Interviewer: What is the target?

Designer: A MarR-type helix-turn-helix protein from Actinomycetes, possibly just one domain of it.

Interviewer: And the site?

Designer: A largely helical surface mixing hydrophobic and charged side chains. Structures and effects on binding are all computed here, not measured.

Interviewer: The target sequence is MSSTCFQLGVAGAQITRSFSLLIQHTGLTHKQVGLLAVVDADQASSQREIASQLGVTPSLVVSLVDQLASIGAVRRTRSQTDRRVQVVEITDEGRQLLRLATDAAKKLDVELHKHLSPADLQALDRLLPALLRTSSVAASNRP

The starting antibody Fv is VH: QVQLVESGPGRVKPSQTLSLTCTVSGDSISGIFSRWNWIRQPAGKELEWIGRINSEGITIYNPSLKSRVTISVDRSKNEFSLTLNSVTAADTAVYFCGRYNFFTHDEYWGQGTLVTVSS VL: AIQMTQSPSTLSASVGDRVTITCRASQDISFRLAWYQQKPGKAPKLLIYDADRLASGVPTRFSGSGSGTEFTLTISSLQPDDFASYYCQQRGRVRTFGRGTKVEIK

The two are predicted to dock like this:
Amino acid sequence: MSSTCFQLGVAGAQITRSFSLLIQHTGLTHKQVGLLAVVDADQASSQREIASQLGVTPSLVVSLVDQLASIGAVRRTRSQTDRRVQVVEITDEGRQLLRLATDAAKKLDVELHKHLSPADLQALDRLLPALLRTSSVAASNRP
Amino acid sequence: QVQLVESGPGRVKPSQTLSLTCTVSGDSISGIFSRWNWIRQPAGKELEWIGRINSEGITIYNPSLKSRVTISVDRSKNEFSLTLNSVTAADTAVYFCGRYNFFTHDEYWGQGTLVTVSS
Amino acid sequence: AIQMTQSPSTLSASVGDRVTITCRASQDISFRLAWYQQKPGKAPKLLIYDADRLASGVPTRFSGSGSGTEFTLTISSLQPDDFASYYCQQRGRVRTFGRGTKVEIK
């Protein structure tokens, strides 16, 4: 008898490993890609806002921002609405790296979809949002 | 399939408040990769971005409208809404809601709803 | 505020023509530019994101180029379905559309 929670964890780990292999040439981890994507989309976000959006600790966000800043992919600047607040901005180098990573994600989606019927894909579109709502309850491990 | 439907009154009197709702199906408004936009277009004129809201309820507004606009989300109904105060004839336009996924770059728009501001 | 200058405002063309539309930003926006197609009475449709990336389901005769302040949408061989209005959008924190280019049948 298999547990849904356990099976989703295993599937998620396997997909993450596959994505990490496809993006090896960027030098980025999947967590770094996730941070870049949020920073690119929301622009001028504080590290606290990024942590909330990603469902991770503020200390992990600081570490990821430090790592990305060391390779020139992001920078910290002052908020235009509150100059006491630092915000994270993606650089042109960071956007180039993010484009490579999102291209790899599209390639992985093609591979995943070829093993699924159209009915399976439709079911995933329905089920994944429902599972993400359940996951947000589990995000009570926020700092 | 993601679908967005705008709803609200087609006519609003000058100085009153314009209120619109976008009902979302086929996606969760709580999704972390989606951003929810309002855009308008006066007849025969250019598109104007009004603002957007993210899954955490954080908004960014067009500065030209910021003093009059509010965008909000209702997660229980899977909807987001637009409120524009103190309208004039210049606010007459087709109003669109939209969803952009910033990771896949998929984008969906509602069909649009005409709002006329007249006495 | 970033201003977008789009040219030409109107373009007459025949099926099979190569069509080029340009968009200039008032400041450096890197690759943060999208192109949209809009037909009368319809919502806009995303064609190009990040200056040169083709959106899903968009025919390969559409292409985008440019970075910084100068951007171009090209239709390599105009088809009957391509007679429409085209808009660029800068995608900074605040979003700004160009005024549009109407592509009309000659």

Designer: Numbering runs sequentially along each chain. Antibody residues are labelled heavy-chain or light-chain, and the rest are the target's.

Interviewer: Step one is heavy-chain R to Y at position 52 and I to T at 60, with light-chain R to K at 32 and R to L at 93. What happens?

Designer: Predicted binding is much weaker. The original arginines engage D40, D42 and Q43 through salt bridges and hydrogen bonds. Removing them may unsettle that acidic patch, but the variant has no reliable pose to inspect.

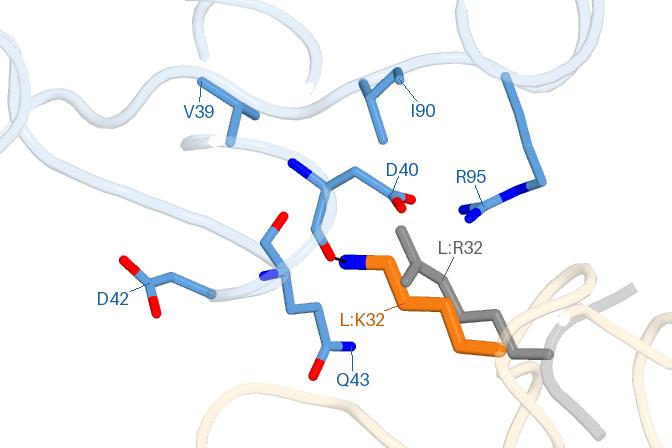
Light-chain R to K at position 32 near D40, Q43 and R95, with the old side chain gray, the new one orange and target residues blue. Only one of the repeated predictions is pictured each time, with dashes for its possible hydrogen bonds; the text follows the consensus of the predictions, so the two can differ.

Interviewer: What about heavy-chain N to I at position 54 and F to E at 102, with light-chain R to N at 32 and R to Q at 53?

Designer: That underperforms badly in silico, again with an uncertain pose. The light-chain arginines' salt bridges to D40 and D103 become impossible, and a charge replaces the ring against hydrophobic A37, V38 and A41. Any of these could matter.

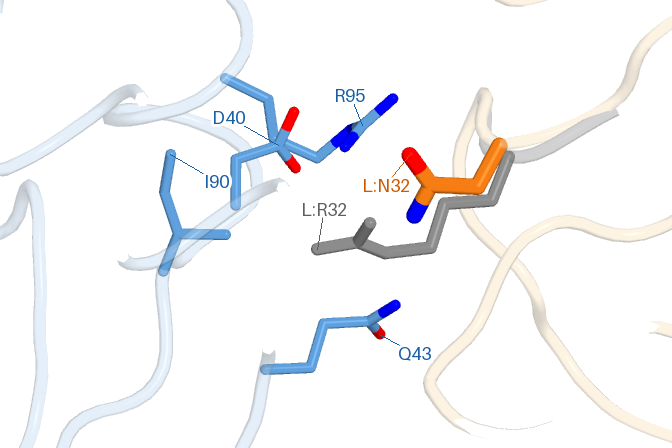
Light-chain R to N at position 32, overlaid on the earlier pose near D40, Q43 and R95.

Interviewer: And heavy-chain F to R at position 102, with light-chain R to W at 53 and R to L at 91?

Designer: Predicted binding is greatly reduced, and no dependable pose emerges. Plausibly the alanine-valine patch dislikes either charge, though light-chain position 53 also gives up its pairing with D103.

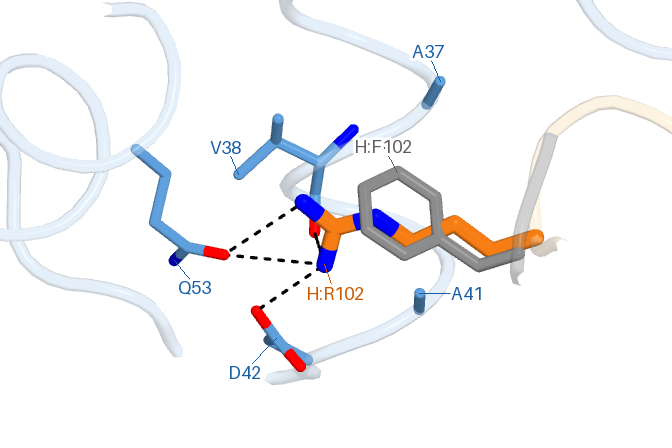
Heavy-chain F to R at position 102 near A37, V38 and A41.

Interviewer: Heavy-chain F to V at position 102, alone?

Designer: Predicted binding is stronger, making this the best design so far. This CDR-H3 valine keeps only the contact with A41, while heavy-chain F33 settles against V38. I infer that a smaller hydrophobic residue leaves its neighbor room.

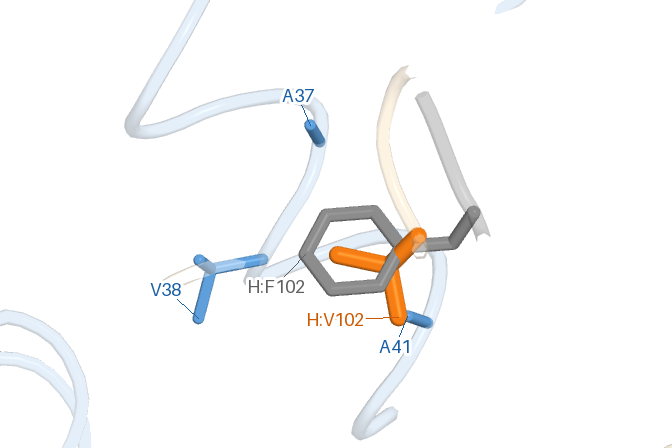
Heavy-chain F to V at position 102 beside A37, V38 and A41.

Interviewer: Next comes heavy-chain N to R at position 54, with light-chain F to M at 31, A to E at 55 and R to K at 93.

Designer: The set is expected to help and is carried forward. Heavy-chain R54 bridges to D42 and lies against Q53, which the asparagine only grazed. Light-chain E55 and the unchanged heavy-chain D106 gain salt bridges with K106. Light-chain K93 rests against D42 without the arginine's hydrogen bonds, and light-chain M31 contributes little contact. Charge matching may explain the gain, but no substitution is isolated.

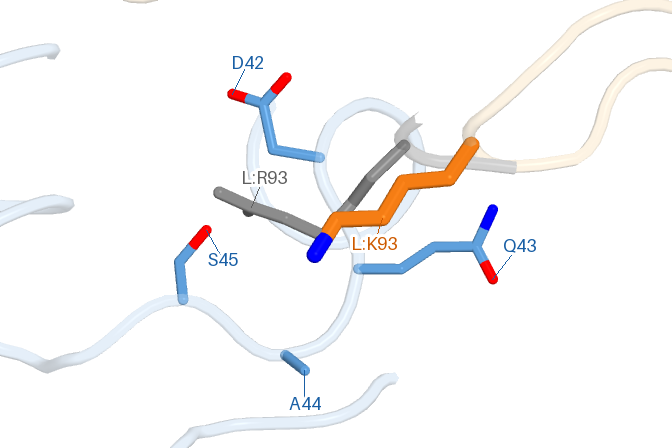
Light-chain R to K at position 93 near D42 and Q43.

Interviewer: How about heavy-chain V to W at position 102, with light-chain S to Q at 30 and D to E at 50?

Designer: They are expected to hurt considerably. Light-chain Q30 gains a hydrogen bond to D92, but the longer light-chain E50 approaches the like-charged D40. The tryptophan reaches A37, the pose shifts, and heavy-chain F33 loses G34 and A37, consistent with crowding.

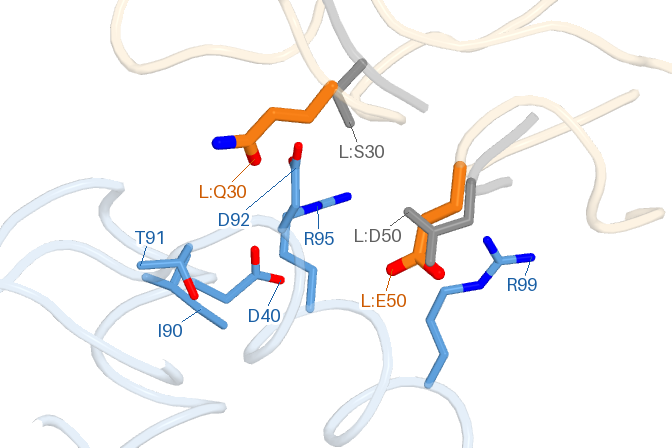
Light-chain D to E at position 50 and S to Q at 30, near D40, D92, R95 and R99.

Interviewer: Then heavy-chain S to K at position 28 and R to Y at 54, with light-chain S to T at 30 and R to G at 91?

Designer: Predicted binding is far weaker. Heavy-chain Y54 touches D42 but cannot balance its charge, and heavy-chain R52 loses its salt bridge there too. A new backbone hydrogen bond from light-chain G91 to Q43 apparently cannot compensate.

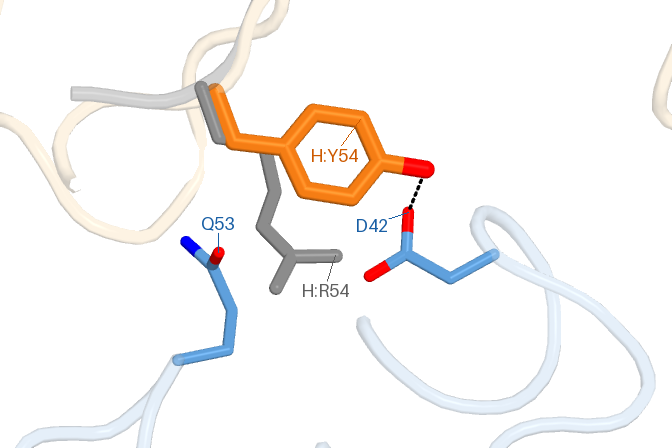
Heavy-chain R to Y at position 54 beside D42 and Q53.

Interviewer: What of heavy-chain R to N at position 54 and E to D at 56, with light-chain R to K at 32?

Designer: This underperforms in silico. Heavy-chain D56 gains hydrogen bonds to S52 and Q53, and light-chain K32 still pairs with D40. However, heavy-chain position 54 loses its D42 bridge and several K106 contacts vanish, which may outweigh the gains.

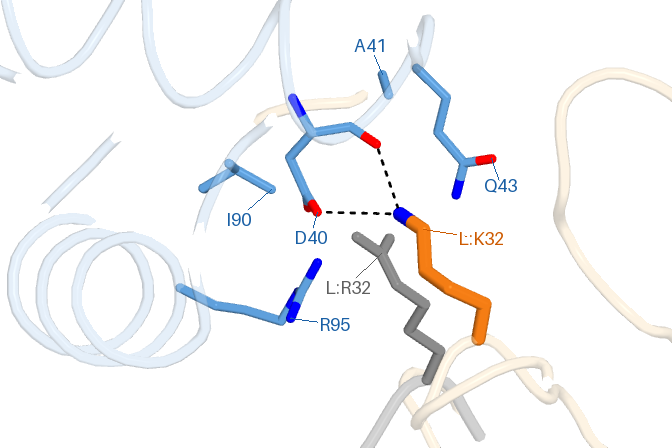
Light-chain R to K at position 32 near D40 and R95.

Interviewer: Now heavy-chain D to S at position 27 and I to L at 32, with light-chain R to E at 32 and D to Q at 50.

Designer: Predicted binding is sharply reduced. Reversing the charge at light-chain position 32 gains a salt bridge to R95 but puts an acid beside D40. Light-chain Q50 loses the R99 bridge, and heavy-chain L32 slips off L54. The charge pattern seems to fit less well.

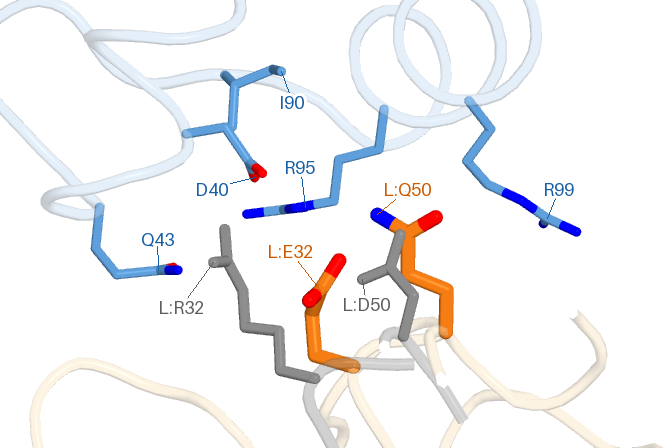
Light-chain R to E at position 32 and D to Q at 50, near D40, R95 and R99.

Interviewer: What does heavy-chain R to F at position 35 do by itself?

Designer: It makes predicted binding much weaker. The ring touches A41 but replaces a salt bridge to D42 and a hydrogen bond to Q53, and some K106 contacts also go. This CDR-H1 position appears to need a polar donor.

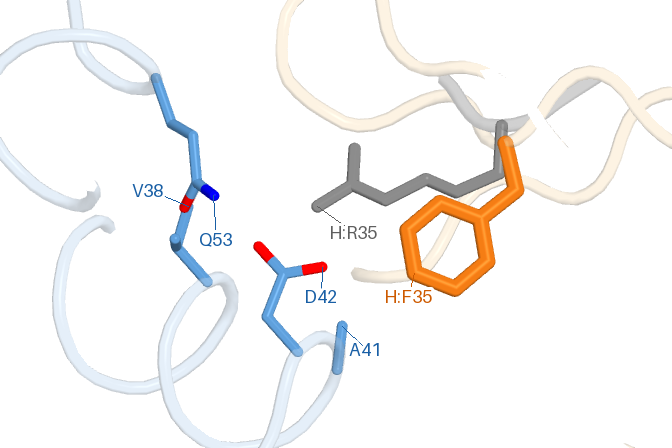
Heavy-chain R to F at position 35 near A41, D42 and Q53.

Interviewer: And heavy-chain I to T at position 32, R to L at 54 and D to N at 106, with light-chain D to G at 50?

Designer: That is expected to hurt greatly. Heavy-chain T32 still meets L54, but the other substitutions remove salt bridges to D42, K106 and R99. Losing so much charge pairing is a likely cause.

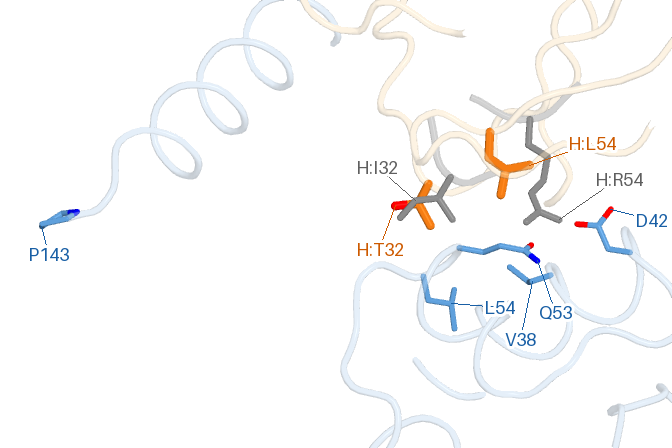
Heavy-chain I to T at position 32 and R to L at 54, near the target's D42, Q53 and L54.

Interviewer: Heavy-chain D to E at position 27 and I to L at 32, with light-chain R to F at 53?

Designer: Predicted binding is reduced. The leucine keeps contact with L54 this time. Light-chain F53 lies against R99, avoiding the arginine's like-charge pairing but sacrificing its D103 bridge. The salt bridges to K106 disappear too, perhaps adding to the cost.

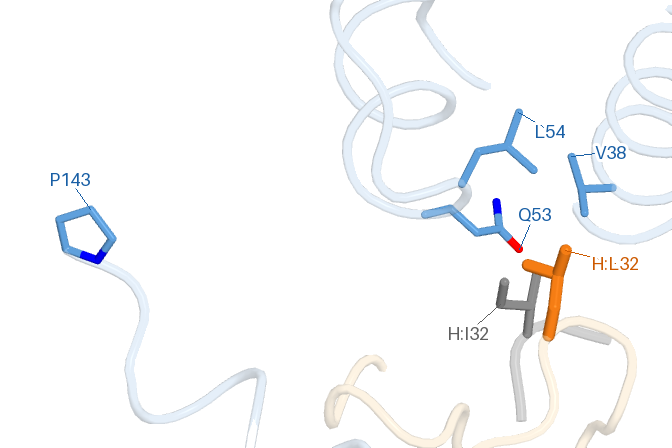
Heavy-chain I to L at position 32 near Q53 and L54.

Interviewer: How do heavy-chain G to R at position 26 and H to E at 105 fare with light-chain R to K at 32?

Designer: They underperform markedly in silico. The heavy-chain positions make little contact before or after. The lysine retains the D40 bridge but loses the hydrogen bond to its backbone and the packing against R95. Hydrophobic contacts with L54, A37 and A101 also lapse, for no obvious reason.

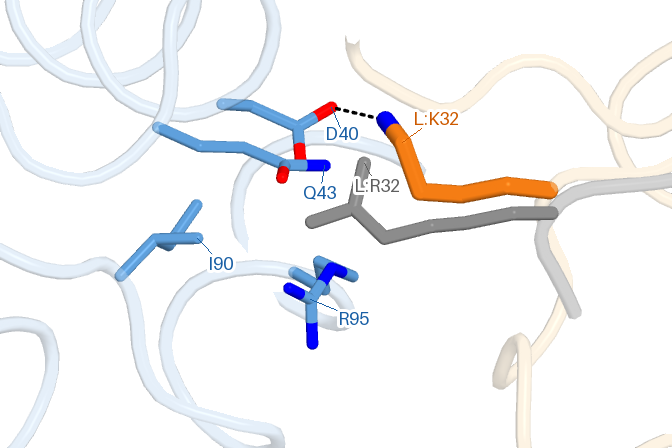
Light-chain R to K at position 32 near D40, Q43 and R95.

Interviewer: What about just light-chain G to S at position 92?

Designer: Predicted binding is weaker. This CDR-L3 serine gains a backbone hydrogen bond to Q43, yet heavy-chain D106 loses its bridge to K106 and light-chain D50 its packing against R99. Glycine's flexibility may matter, since the local contacts don't explain the loss.

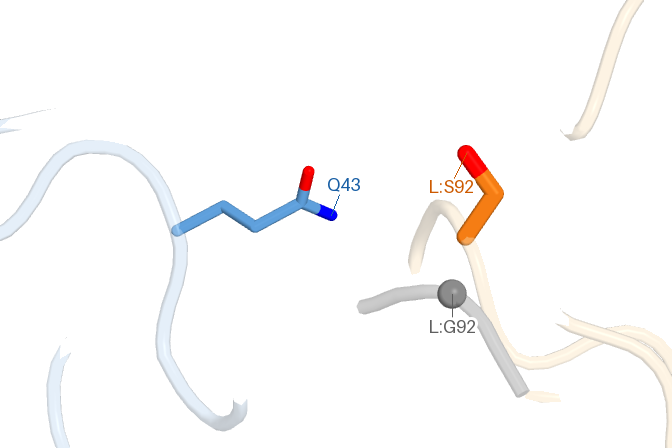
Light-chain G to S at position 92 beside Q43.

Interviewer: Then heavy-chain I to L at position 32 and F to V at 103, with light-chain Y to E at 49 and R to S at 53?

Designer: Predicted binding drops steeply. Heavy-chain F103 fills a largely hydrophobic pocket lined by F19, V33, A37, L98, A101, T102 and A105, whereas valine keeps only a backbone hydrogen bond to T102. Emptying it probably costs, although the light-chain substitutions also weaken contact with K106 and D103.

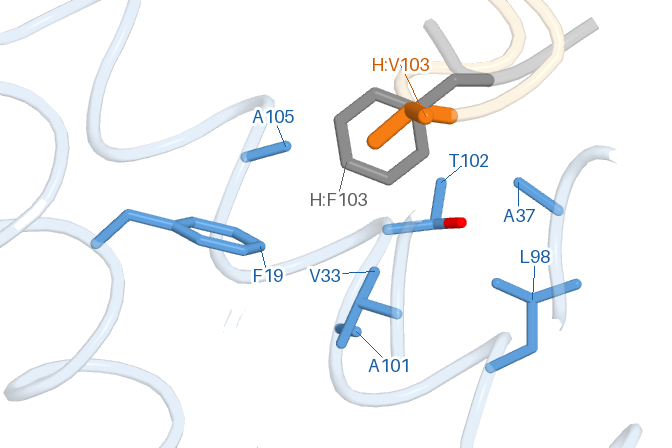
Heavy-chain F to V at position 103 among F19, V33, A37, L98, A101, T102 and A105.

Interviewer: And heavy-chain I to R at position 32, S to N at 55 and V to F at 102, with light-chain K to L at 93?

Designer: The combination is expected to hurt substantially. Heavy-chain R32 gains a hydrogen bond to the Q53 backbone, but the restored phenylalanine covers A37 and V38 while heavy-chain F33 loses G34, A37 and V38. Again, the rings seem to compete.

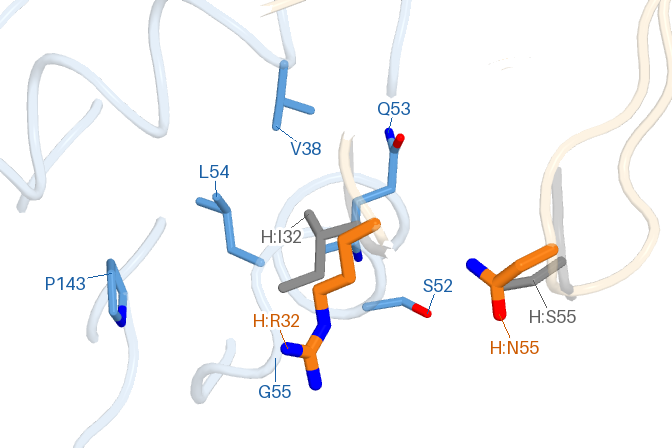
Heavy-chain I to R at position 32 and S to N at 55, near V38, Q53 and L54.

Interviewer: What about heavy-chain D to N at position 27, S to V at 28 and S to Q at 34?

Designer: These outperform the best design so far in silico and are kept. In CDR-H1, heavy-chain N27 hydrogen-bonds to the D125 backbone and heavy-chain V28 nestles against P129, where their predecessors made only glancing contact. Heavy-chain Q34 makes no stable contact. Heavy-chain R35 loses its D42 bridge but still bonds to Q53. A neutral, more hydrophobic edge may suit this helix, though the credit cannot be divided.

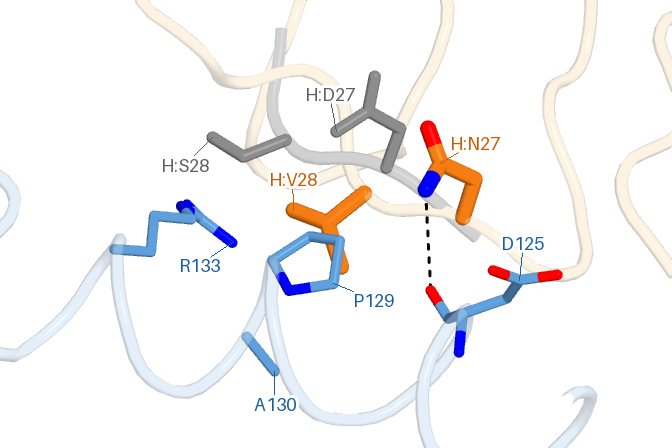
Heavy-chain S to V at position 28 and D to N at 27, near D125 and P129.

Interviewer: Which design is best overall?

Designer: That one, combining steps four, five and seventeen. Its predicted binding is far stronger than the starting design's, and its modelled interface is confident.

Its sequence is VH: QVQLVESGPGRVKPSQTLSLTCTVSGNVISGIFQRWNWIRQPAGKELEWIGRIRSEGITIYNPSLKSRVTISVDRSKNEFSLTLNSVTAADTAVYFCGRYNVFTHDEYWGQGTLVTVSS VL: AIQMTQSPSTLSASVGDRVTITCRASQDISMRLAWYQQKPGKAPKLLIYDADRLESGVPTRFSGSGSGTEFTLTISSLQPDDFASYYCQQRGKVRTFGRGTKVEIK

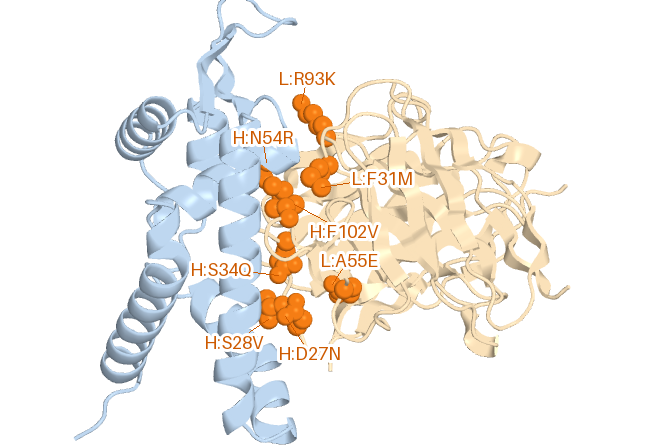
The final complex, with the target pale blue, the binder pale orange and side chains that differ from the start as orange spheres.

Interviewer: So what does this target want from a binder?

Designer: The predictions favor a hydrophobic center ringed by matched charges. Heavy-chain F103 fills the pocket, and a small valine at heavy-chain 102 leaves room for heavy-chain F33 against G34, A37 and V38. Heavy-chain I32 and V28 cover L54 and P129.

Around them, the predictions favor arginines at heavy-chain 35, 52 and 54 for Q53 and D42, and at light-chain 32 and 53 for D40 and D103. Acids at light-chain 50 and 52 meet R99, and those at light-chain 55 and heavy-chain 106 meet K106.

They disfavor bulk or charge at heavy-chain 102, shrinking heavy-chain 103, acids near D40, and trading salt bridges for hydrophobic contact. Most of these preferences are inferred from grouped substitutions, so the firmest are valine at heavy-chain 102, arginine at heavy-chain 35 and glycine at light-chain 92, each supported by a single substitution.